# Substitutions in a nanobody designed against the ribonuclease E inhibitor RraB

The binder covers a largely helical surface of RraB, a ribonuclease E inhibitor from the Rhizobium/Agrobacterium group, where hydrophobic side chains lie among polar and charged ones. All structures and binding outcomes described here are computed, not measured.

Target sequence: MDDTFPDDEHGDVLRQMKEQGDDLSAPRDVDFSVVFPDEASAQSFIEIMKTHFDKIRYSKIETLEQPTWDVTATRFMIPSYREITQMEQLLGNAAAEFGGENDGWGCFSVIK

Starting nanobody (VHH), with 112 residues: EVQLVESGGGLVQAGGSLRLSCVASGITLSDNLLAWYRQPPGNERDWVATIVLGLTLYADSVKGRFTVSRDNAKNTLYLQMNSLEPEDTATYYCWDLTTNIWGQGTLVTVSS

Predicted complex (target, then binder):
């Protein structure tokens, strides 16, 4: 059991990755997702953000309630708790300007 | 080789003003996504403000009191802080998200 991460959602994910043998000091592509209620809002966000990430894409997420637009921004970085949290804070606040919100993050594992 | 250097911090009485500067070398700030964060003593680093493509965003706690701006000719990011309160006491950091470079920080102490 590794207690070096805070006891929250991000800390739990990172702890699980480390327990599975992930080298958390190794940089890798990290995907950050934000969701928007309409395509125009997603496109406005992308236009502002696109040159600052290695890759940004979006897709319509079909649901029975209401479709949403998922924007995924990819950054080559070390997935430390601090850097993940700071990025989510920045992206979430920027997305909120266009009516959007964070929808999680993820990356592939890097096994030693 | 790439550096961001903050300056302008100091001791100020509540109600006072300070202007922080973040001078970049080795990179051009130009269109980059730039942010100010602050770390109060004994606490986590928190988002303060973002500037990208003329869009400025602020944390609720500083909205109306702080103004972020940049001078591309001087390759400098600014934070104008007015109506300072004791809870604004923190080390202030600039962050260039585009290049993932942080400054070393400048201490602001607001006395009551």
């Amino acid at each position: 059991m590794d207690d070096t991460f805070p006891d929250d959602e991000h800390g739990d994910v990172l702890r699980q990755m480390k327990e599975q043998g992930d080298d958390l000091s190794a940089p890798r592509d990290v995907d950050f997702s934000v969701v928007f209620p309409d395509e125009a809002s997603a496109q406005s966000f992308i236009e502002i953000m696109k040159t600052h990430f290695d890759k940004i894409r979006y897709s319509k997420i079909e649901t029975l309630e209401q479709p949403t637009w998922d924007v995924t921004a990819t950054r080559f970085m070390i997935p430390s708790y601090r850097e993940i949290t700071q990025m989510e804070q920045l992206l979430g606040n920027a997305a909120a300007e266009f009516g959007g919100e964070n929808d999680g993050w993820g990356c592939f594992s890097v096994i030693k | 080789e790439v550096q961001l250097v903050e300056s302008g911090g100091g001791l100020v009485q509540a109600g006072g003003s300070l202007r922080l500067s973040c001078v970049a070398s080795g990179i051009t700030l130009s269109d980059n996504l730039l942010a100010w964060y602050r770390q109060p003593p004994g606490n986590e680093r928190d988002w303060v403000a973002t500037i990208v493509l003329g869009l400025t965003l602020y944390a609720d706690s500083v909205k109306g009191r702080f103004t972020v701006s940049r001078d591309n000719a001087k390759n400098t990011l600014y934070l104008q802080m007015n109506s300072l309160e004791p809870e604004d006491t923190a080390t202030y950091y600039c962050w260039d998200l585009t290049t993932n470079i942080w400054g070393q920080g400048t201490l602001v102490t607001v006395s009551s």

Numbering is sequential along each chain and follows no antibody scheme. At the start, the binder's CDR1 and CDR2 meet the target helix bearing Ile48, Met49 and His52, and CDR2 also reaches target Ala94, Glu97 and Phe98. CDR3 lies against target Arg75, Met87 and Leu90, while the framework covers target Gln86, Gln89 and Asn93. Each step tests a binder substitution against the incumbent, the best design so far, and only improvements are carried forward.

## Step 1: L33N

Once L33N is made, the predicted interaction with the target is severely undermined. Leu33, in CDR1, nestles against target Met49, His52 and Leu90, whereas the asparagine variant yields no reliable model of the complex. A polar amide is probably a poor replacement for a hydrocarbon side chain in this mostly nonpolar site.

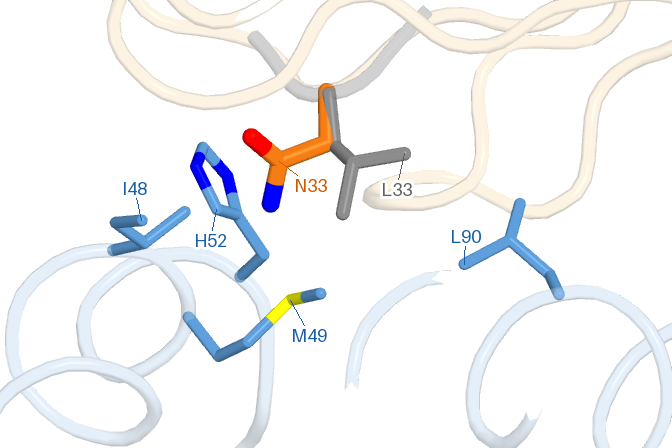
L33N near target Ile48, Met49, His52 and Leu90, with the variant laid onto the earlier pose, the old side chain in gray, the new in orange and target residues in blue. Here and below, any dashes link polar atoms that lie close in one sampled model; only those that persist from model to model count as bonds in the text.

## Step 2: L97E

L97E sends predicted binding far below that of the incumbent. Leu97, in CDR3, contacts target Phe53, Arg75, Met87 and Leu90, and its backbone hydrogen-bonds to that arginine. The glutamate variant cannot be placed with confidence. Although the arginine offers an opposite charge, burying a carboxylate among the hydrophobic neighbors likely costs too much.

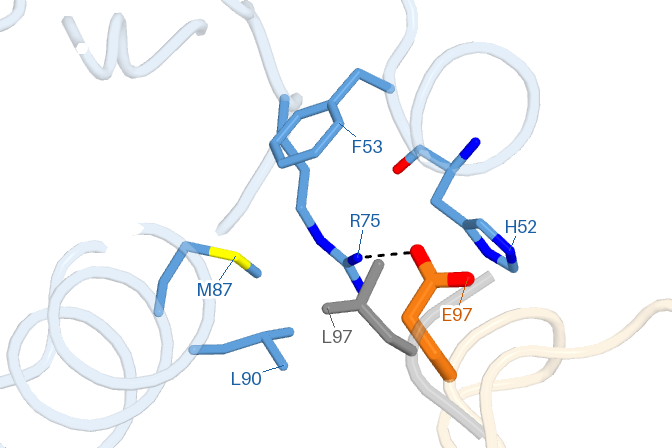
L97E with target His52, Phe53, Arg75, Met87 and Leu90.

## Step 3: T98D

With T98D, predicted binding goes up. Thr98, in CDR3, hydrogen-bonds to target His52, and aspartate keeps that bond while also resting against the histidine. Binder Leu97 gains contact with target His52 and loses target Phe53. A carboxylate is a strong hydrogen-bond acceptor and may make a better partner for the imidazole ring. T98D is carried forward.

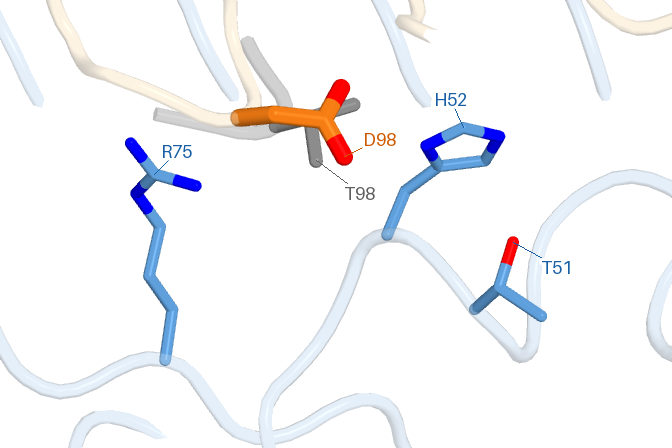
T98D with target Thr51, His52 and Arg75.

## Step 4: N100T

When N100T is introduced into the incumbent, modelled binding is greatly weakened. Asn100, in CDR3, only grazes target Arg75 and Glu83, yet the threonine variant has no dependable pose. Such slight contacts do not explain the loss; the asparagine may help shape the loop.

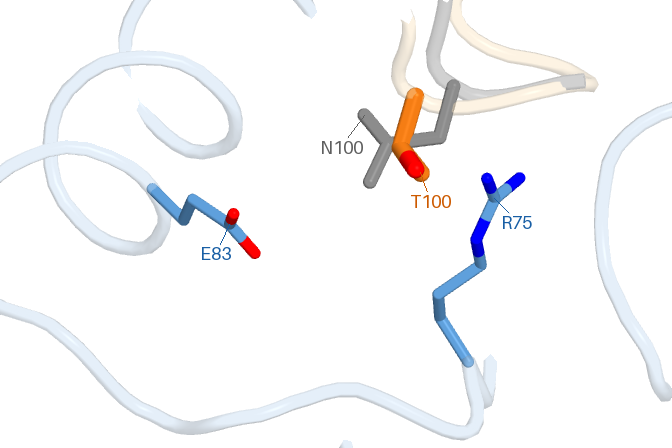
N100T with target Arg75 and Glu83.

## Step 5: V52R

The predicted effect of V52R on binding is strongly negative. Val52, in CDR2, sits against target Ile48 and His52, and no credible complex emerges with arginine in its place. A long, charged side chain presumably fits badly where a compact nonpolar one meets the helix.

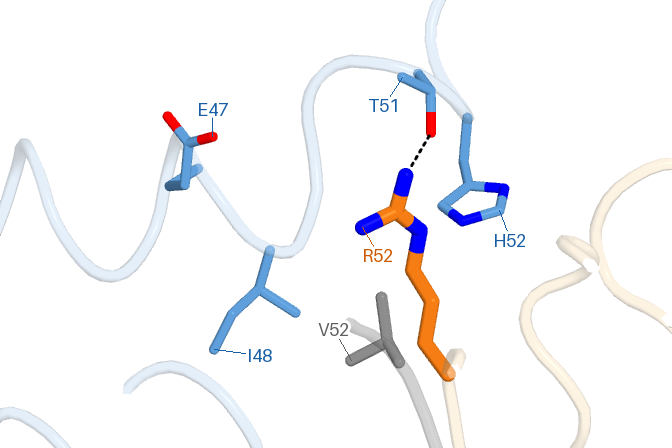
V52R with target Glu47, Ile48, Thr51 and His52.

## Step 6: D31L

If D31L is introduced, the computed verdict for binding is impairment. Asp31, in CDR1, makes only marginal contact with target His52 in the incumbent, and the leucine variant's placement is uncertain. The contacts offer little explanation, though a hydrophobic residue may gain nothing so far from the target.

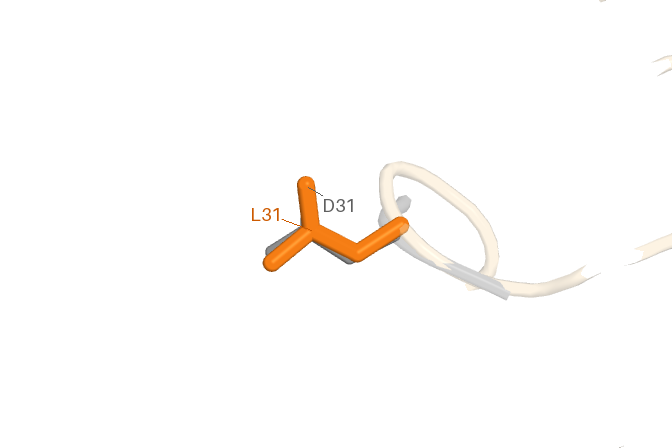
D31L, with no target residue close enough to be drawn.

## Step 7: L97W

Once L97W is made, the modelled interaction is undermined. Like leucine, tryptophan contacts target Arg75, Met87 and Leu90 and keeps the backbone bond to the arginine. It also reaches target Phe53 and trades packing against target His52 for a hydrogen bond to that residue's backbone.

Elsewhere, binder Tyr37 loses its bond to the backbone of target Gln86, and binder Trp95 loses target Leu90. The bulky indole may secure its own contacts at its neighbors' expense.

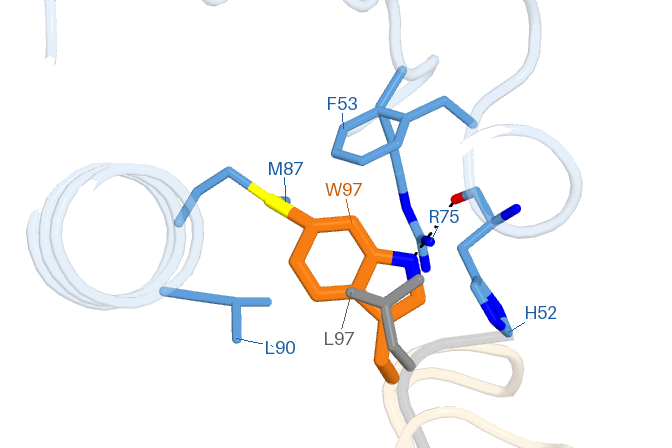
L97W with target His52, Phe53, Arg75, Met87 and Leu90.

## Step 8: V52P

V52P brings predicted binding down relative to the incumbent. Proline keeps valine's contact with target Ile48 but not with target His52. Binder Leu53 also leaves target Ile48, while binder Asn100 gains a hydrogen bond to target Glu83. Proline's constrained backbone may alter how CDR2 lies along the helix.

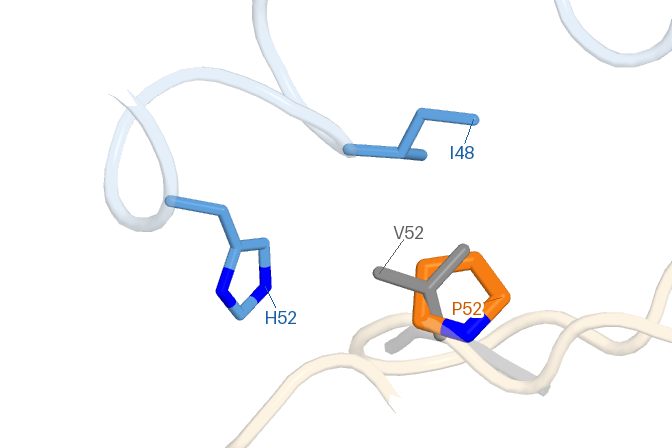
V52P with target Ile48 and His52.

## Step 9: L53K

With L53K, computed binding rises. This CDR2 position exchanges leucine's packing against target Ile48 for a hydrogen bond from lysine to the backbone of target Glu47. In addition, binder Trp47 gains a backbone hydrogen bond with target Gln89, and binder Trp95 settles against target Met87. A flexible, charged residue plausibly suits this edge of the interface, although the benefit may come partly from those distant adjustments. L53K joins T98D in the incumbent.

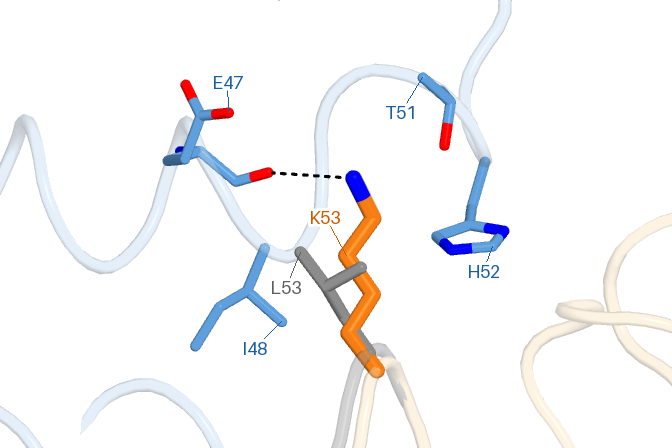
L53K with target Glu47, Ile48, Thr51 and His52.

## Step 10: W95Y

When W95Y is introduced, predicted binding is left essentially unchanged. Trp95, in CDR3, covers target Met87 and Leu90. Tyrosine keeps the leucine contact, gives up the methionine and hydrogen-bonds to target Arg75. Binder Leu97 regains target Phe53, and binder Asn100 also bonds to target Arg75. These gains appear to balance the smaller ring's lost packing, and the incumbent keeps tryptophan.

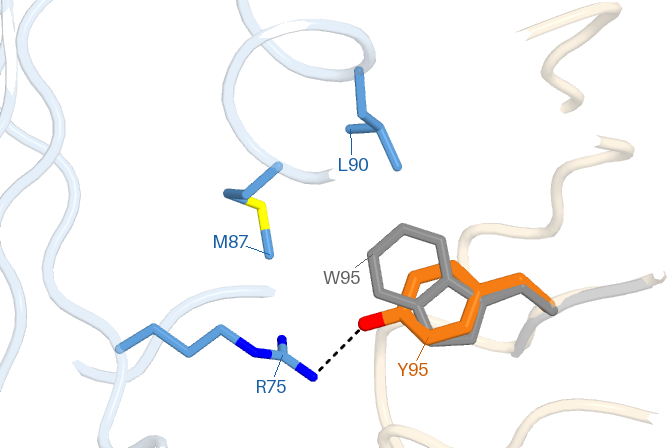
W95Y with target Arg75, Met87 and Leu90.

## Step 11: N100Q

The effect of N100Q on modelled binding is sharply negative. Glutamine presses against target Arg75, which asparagine only brushes, but binder Trp95 loses target Met87. These modest changes hardly account for so large a drop. Since both threonine and a longer amide fare badly, the loop may depend on asparagine's particular geometry.

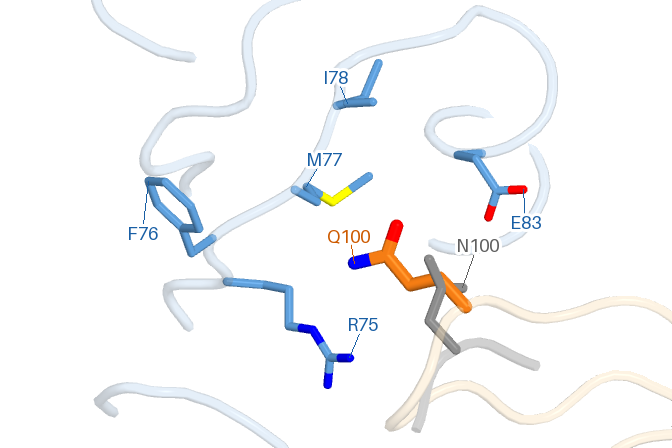
N100Q with target Arg75, Phe76, Met77, Ile78 and Glu83.

## Step 12: L33N

If L33N is introduced into the T98D/L53K incumbent, the predicted verdict is severe impairment. Leucine's contacts with target Met49, His52 and Leu90 disappear, asparagine merely skims target Thr51, and the binder shifts.

In the new pose, binder Asp46 forms a salt bridge with target Arg82, and binder Trp47 gains a backbone bond with target Gln86, which binder Tyr37 no longer contacts. The like-charge pairing of binder Arg45 with target Arg82 gives way to one between binder Glu44 and target Glu83. The shift suggests that Leu33 anchors the original pose.

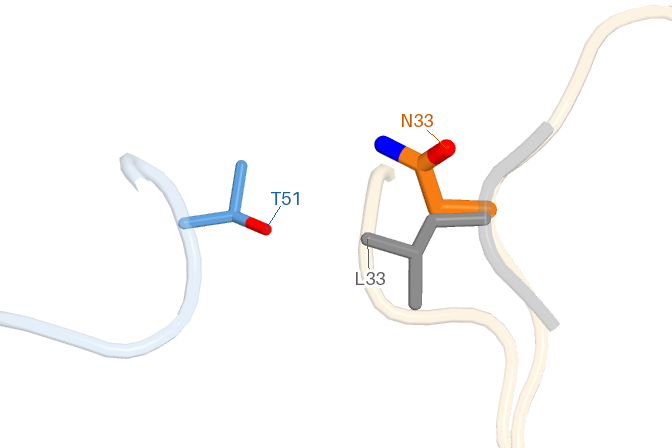
L33N near target Thr51, with the old binder laid onto the new pose.

## Step 13: L97F

Once L97F is made, the predicted interaction is preserved at about the incumbent's level. Phenylalanine retains all of leucine's contacts, including the backbone bond to target Arg75, and adds target Phe53. Binder Tyr37 leaves target Gln86 to hydrogen-bond with target Gln89, binder Trp47 loses its backbone bond there, and binder Asn100 bonds to target Glu83. The site seems to accommodate a phenyl ring with no net benefit, so leucine stays.

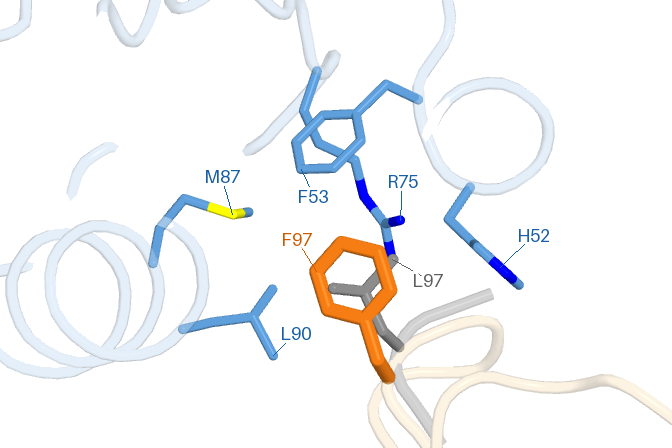
L97F with target His52, Phe53, Arg75, Met87 and Leu90.

## Step 14: L57I

L57I lifts predicted binding above that of the incumbent. Leu57, in CDR2, contacts target Ala94 and Glu97; isoleucine keeps both and adds target Asn93. Binder Leu55 also gains target Ala94, while binder Val52 loses target Ile48 and binder Lys53 loses its bond to target Glu47. The β-branched side chain may fit this helical face more closely, outweighing those losses. L57I is carried forward.

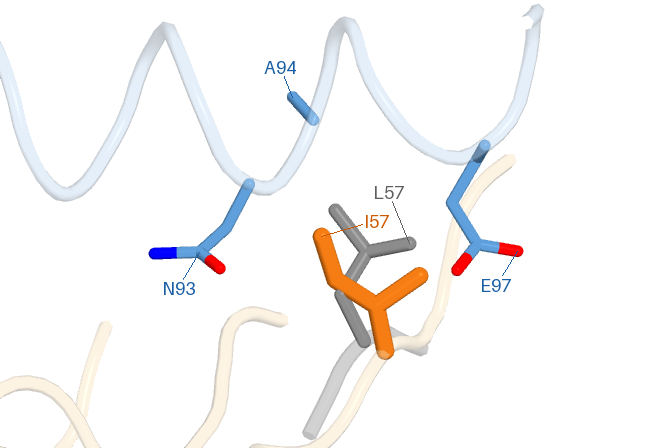
L57I with target Asn93, Ala94 and Glu97.

## Step 15: D98H

With D98H, predicted binding falls steeply. Aspartate's hydrogen bond and packing with target His52 vanish, and the new histidine only just reaches target Arg75. Binder Val52 and Lys53 gain contact with target Ile48, and the lysine forms a salt bridge with target Glu47. However, binder Tyr37 and Trp47 lose their bonds to target Gln86 and Gln89, and binder Leu55 leaves target Ala94. Position 98 appears to need a small polar partner for target His52.

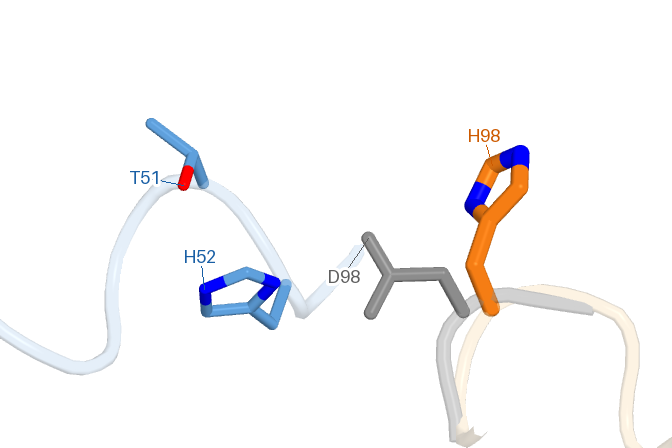
D98H with target Thr51 and His52.

## Step 16: L33R

When L33R is introduced, computed binding is greatly weakened. No trustworthy pose remains once arginine replaces the leucine lying against target Met49, His52 and Leu90. As with asparagine, a polar group probably suits this site poorly, and arginine adds length and charge.

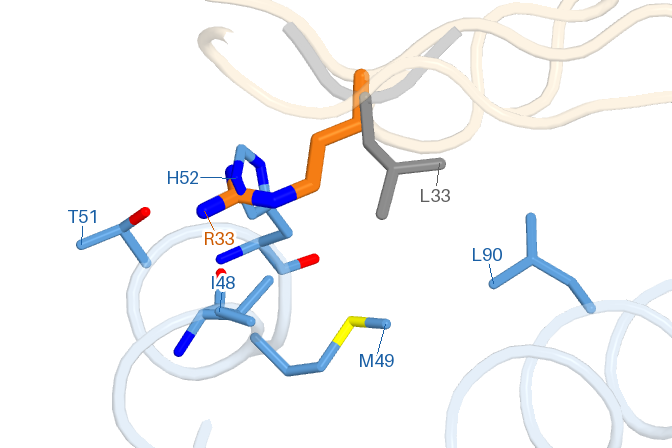
L33R near target Ile48, Met49, Thr51, His52 and Leu90, with the variant laid onto the earlier pose.

## Step 17: L33W

The predicted effect of L33W on binding is strongly negative. Tryptophan keeps leucine's partners and extends to target Phe53 and Leu91, while binder Val52 and Lys53 gain target Ile48. Yet binder Tyr37 and Trp47 lose their bonds to target Gln86 and Gln89, and binder Leu55 loses target Ala94. The large ring may tilt the binder away from these residues, suggesting that size matters here as well as hydrophobicity.

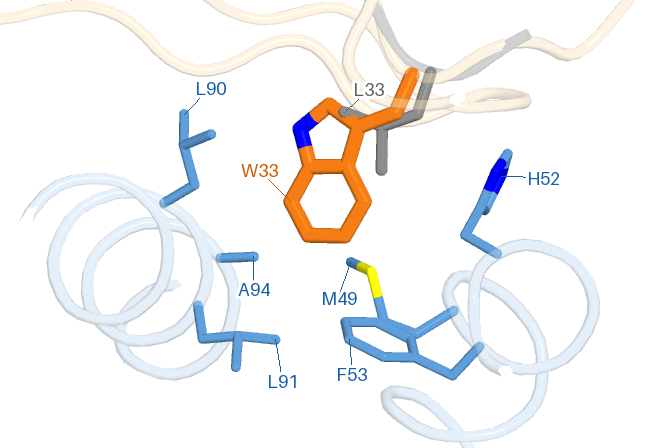
L33W with target Met49, His52, Phe53, Leu90, Leu91 and Ala94.

## The final design

The best design carries T98D/L53K/L57I. Its predicted binding is far better than that of the starting nanobody, and its modelled interface is moderately confident.

Final sequence: EVQLVESGGGLVQAGGSLRLSCVASGITLSDNLLAWYRQPPGNERDWVATIVKGLTIYADSVKGRFTVSRDNAKNTLYLQMNSLEPEDTATYYCWDLDTNIWGQGTLVTVSS

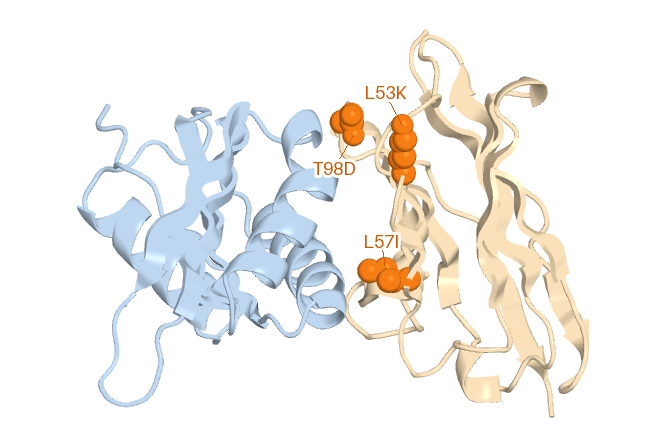
The whole final complex, with the target in pale blue, the binder in pale orange and side chains that differ from the start as orange spheres.

## What RraB wants from a binder

The predictions favor a hydrophobic center of well-matched size around target Met49, Phe53, Met87 and Leu90. Binder position 33 does best with leucine, position 97 accepts leucine or phenylalanine, and position 95 accepts tryptophan or tyrosine. Around this center, they favor binder Asp98 and Val52 against target His52, and binder Ile57 beside Leu55 along the helix bearing target Ala94. Lysine is preferred to leucine at binder position 53, although it has no defined contact in the final model. Framework Tyr37, Trp47 and Trp102 complete the interface over target Gln86, Gln89 and Asn93.

The models argue against polar or charged replacements at binder position 33, glutamate at 97, tryptophan at either, arginine or proline at 52, and histidine at 98. They also favor keeping binder Asp31 and Asn100, despite their slight contact with the target. Extra contacts at one position do not ensure better predicted binding when others are lost elsewhere.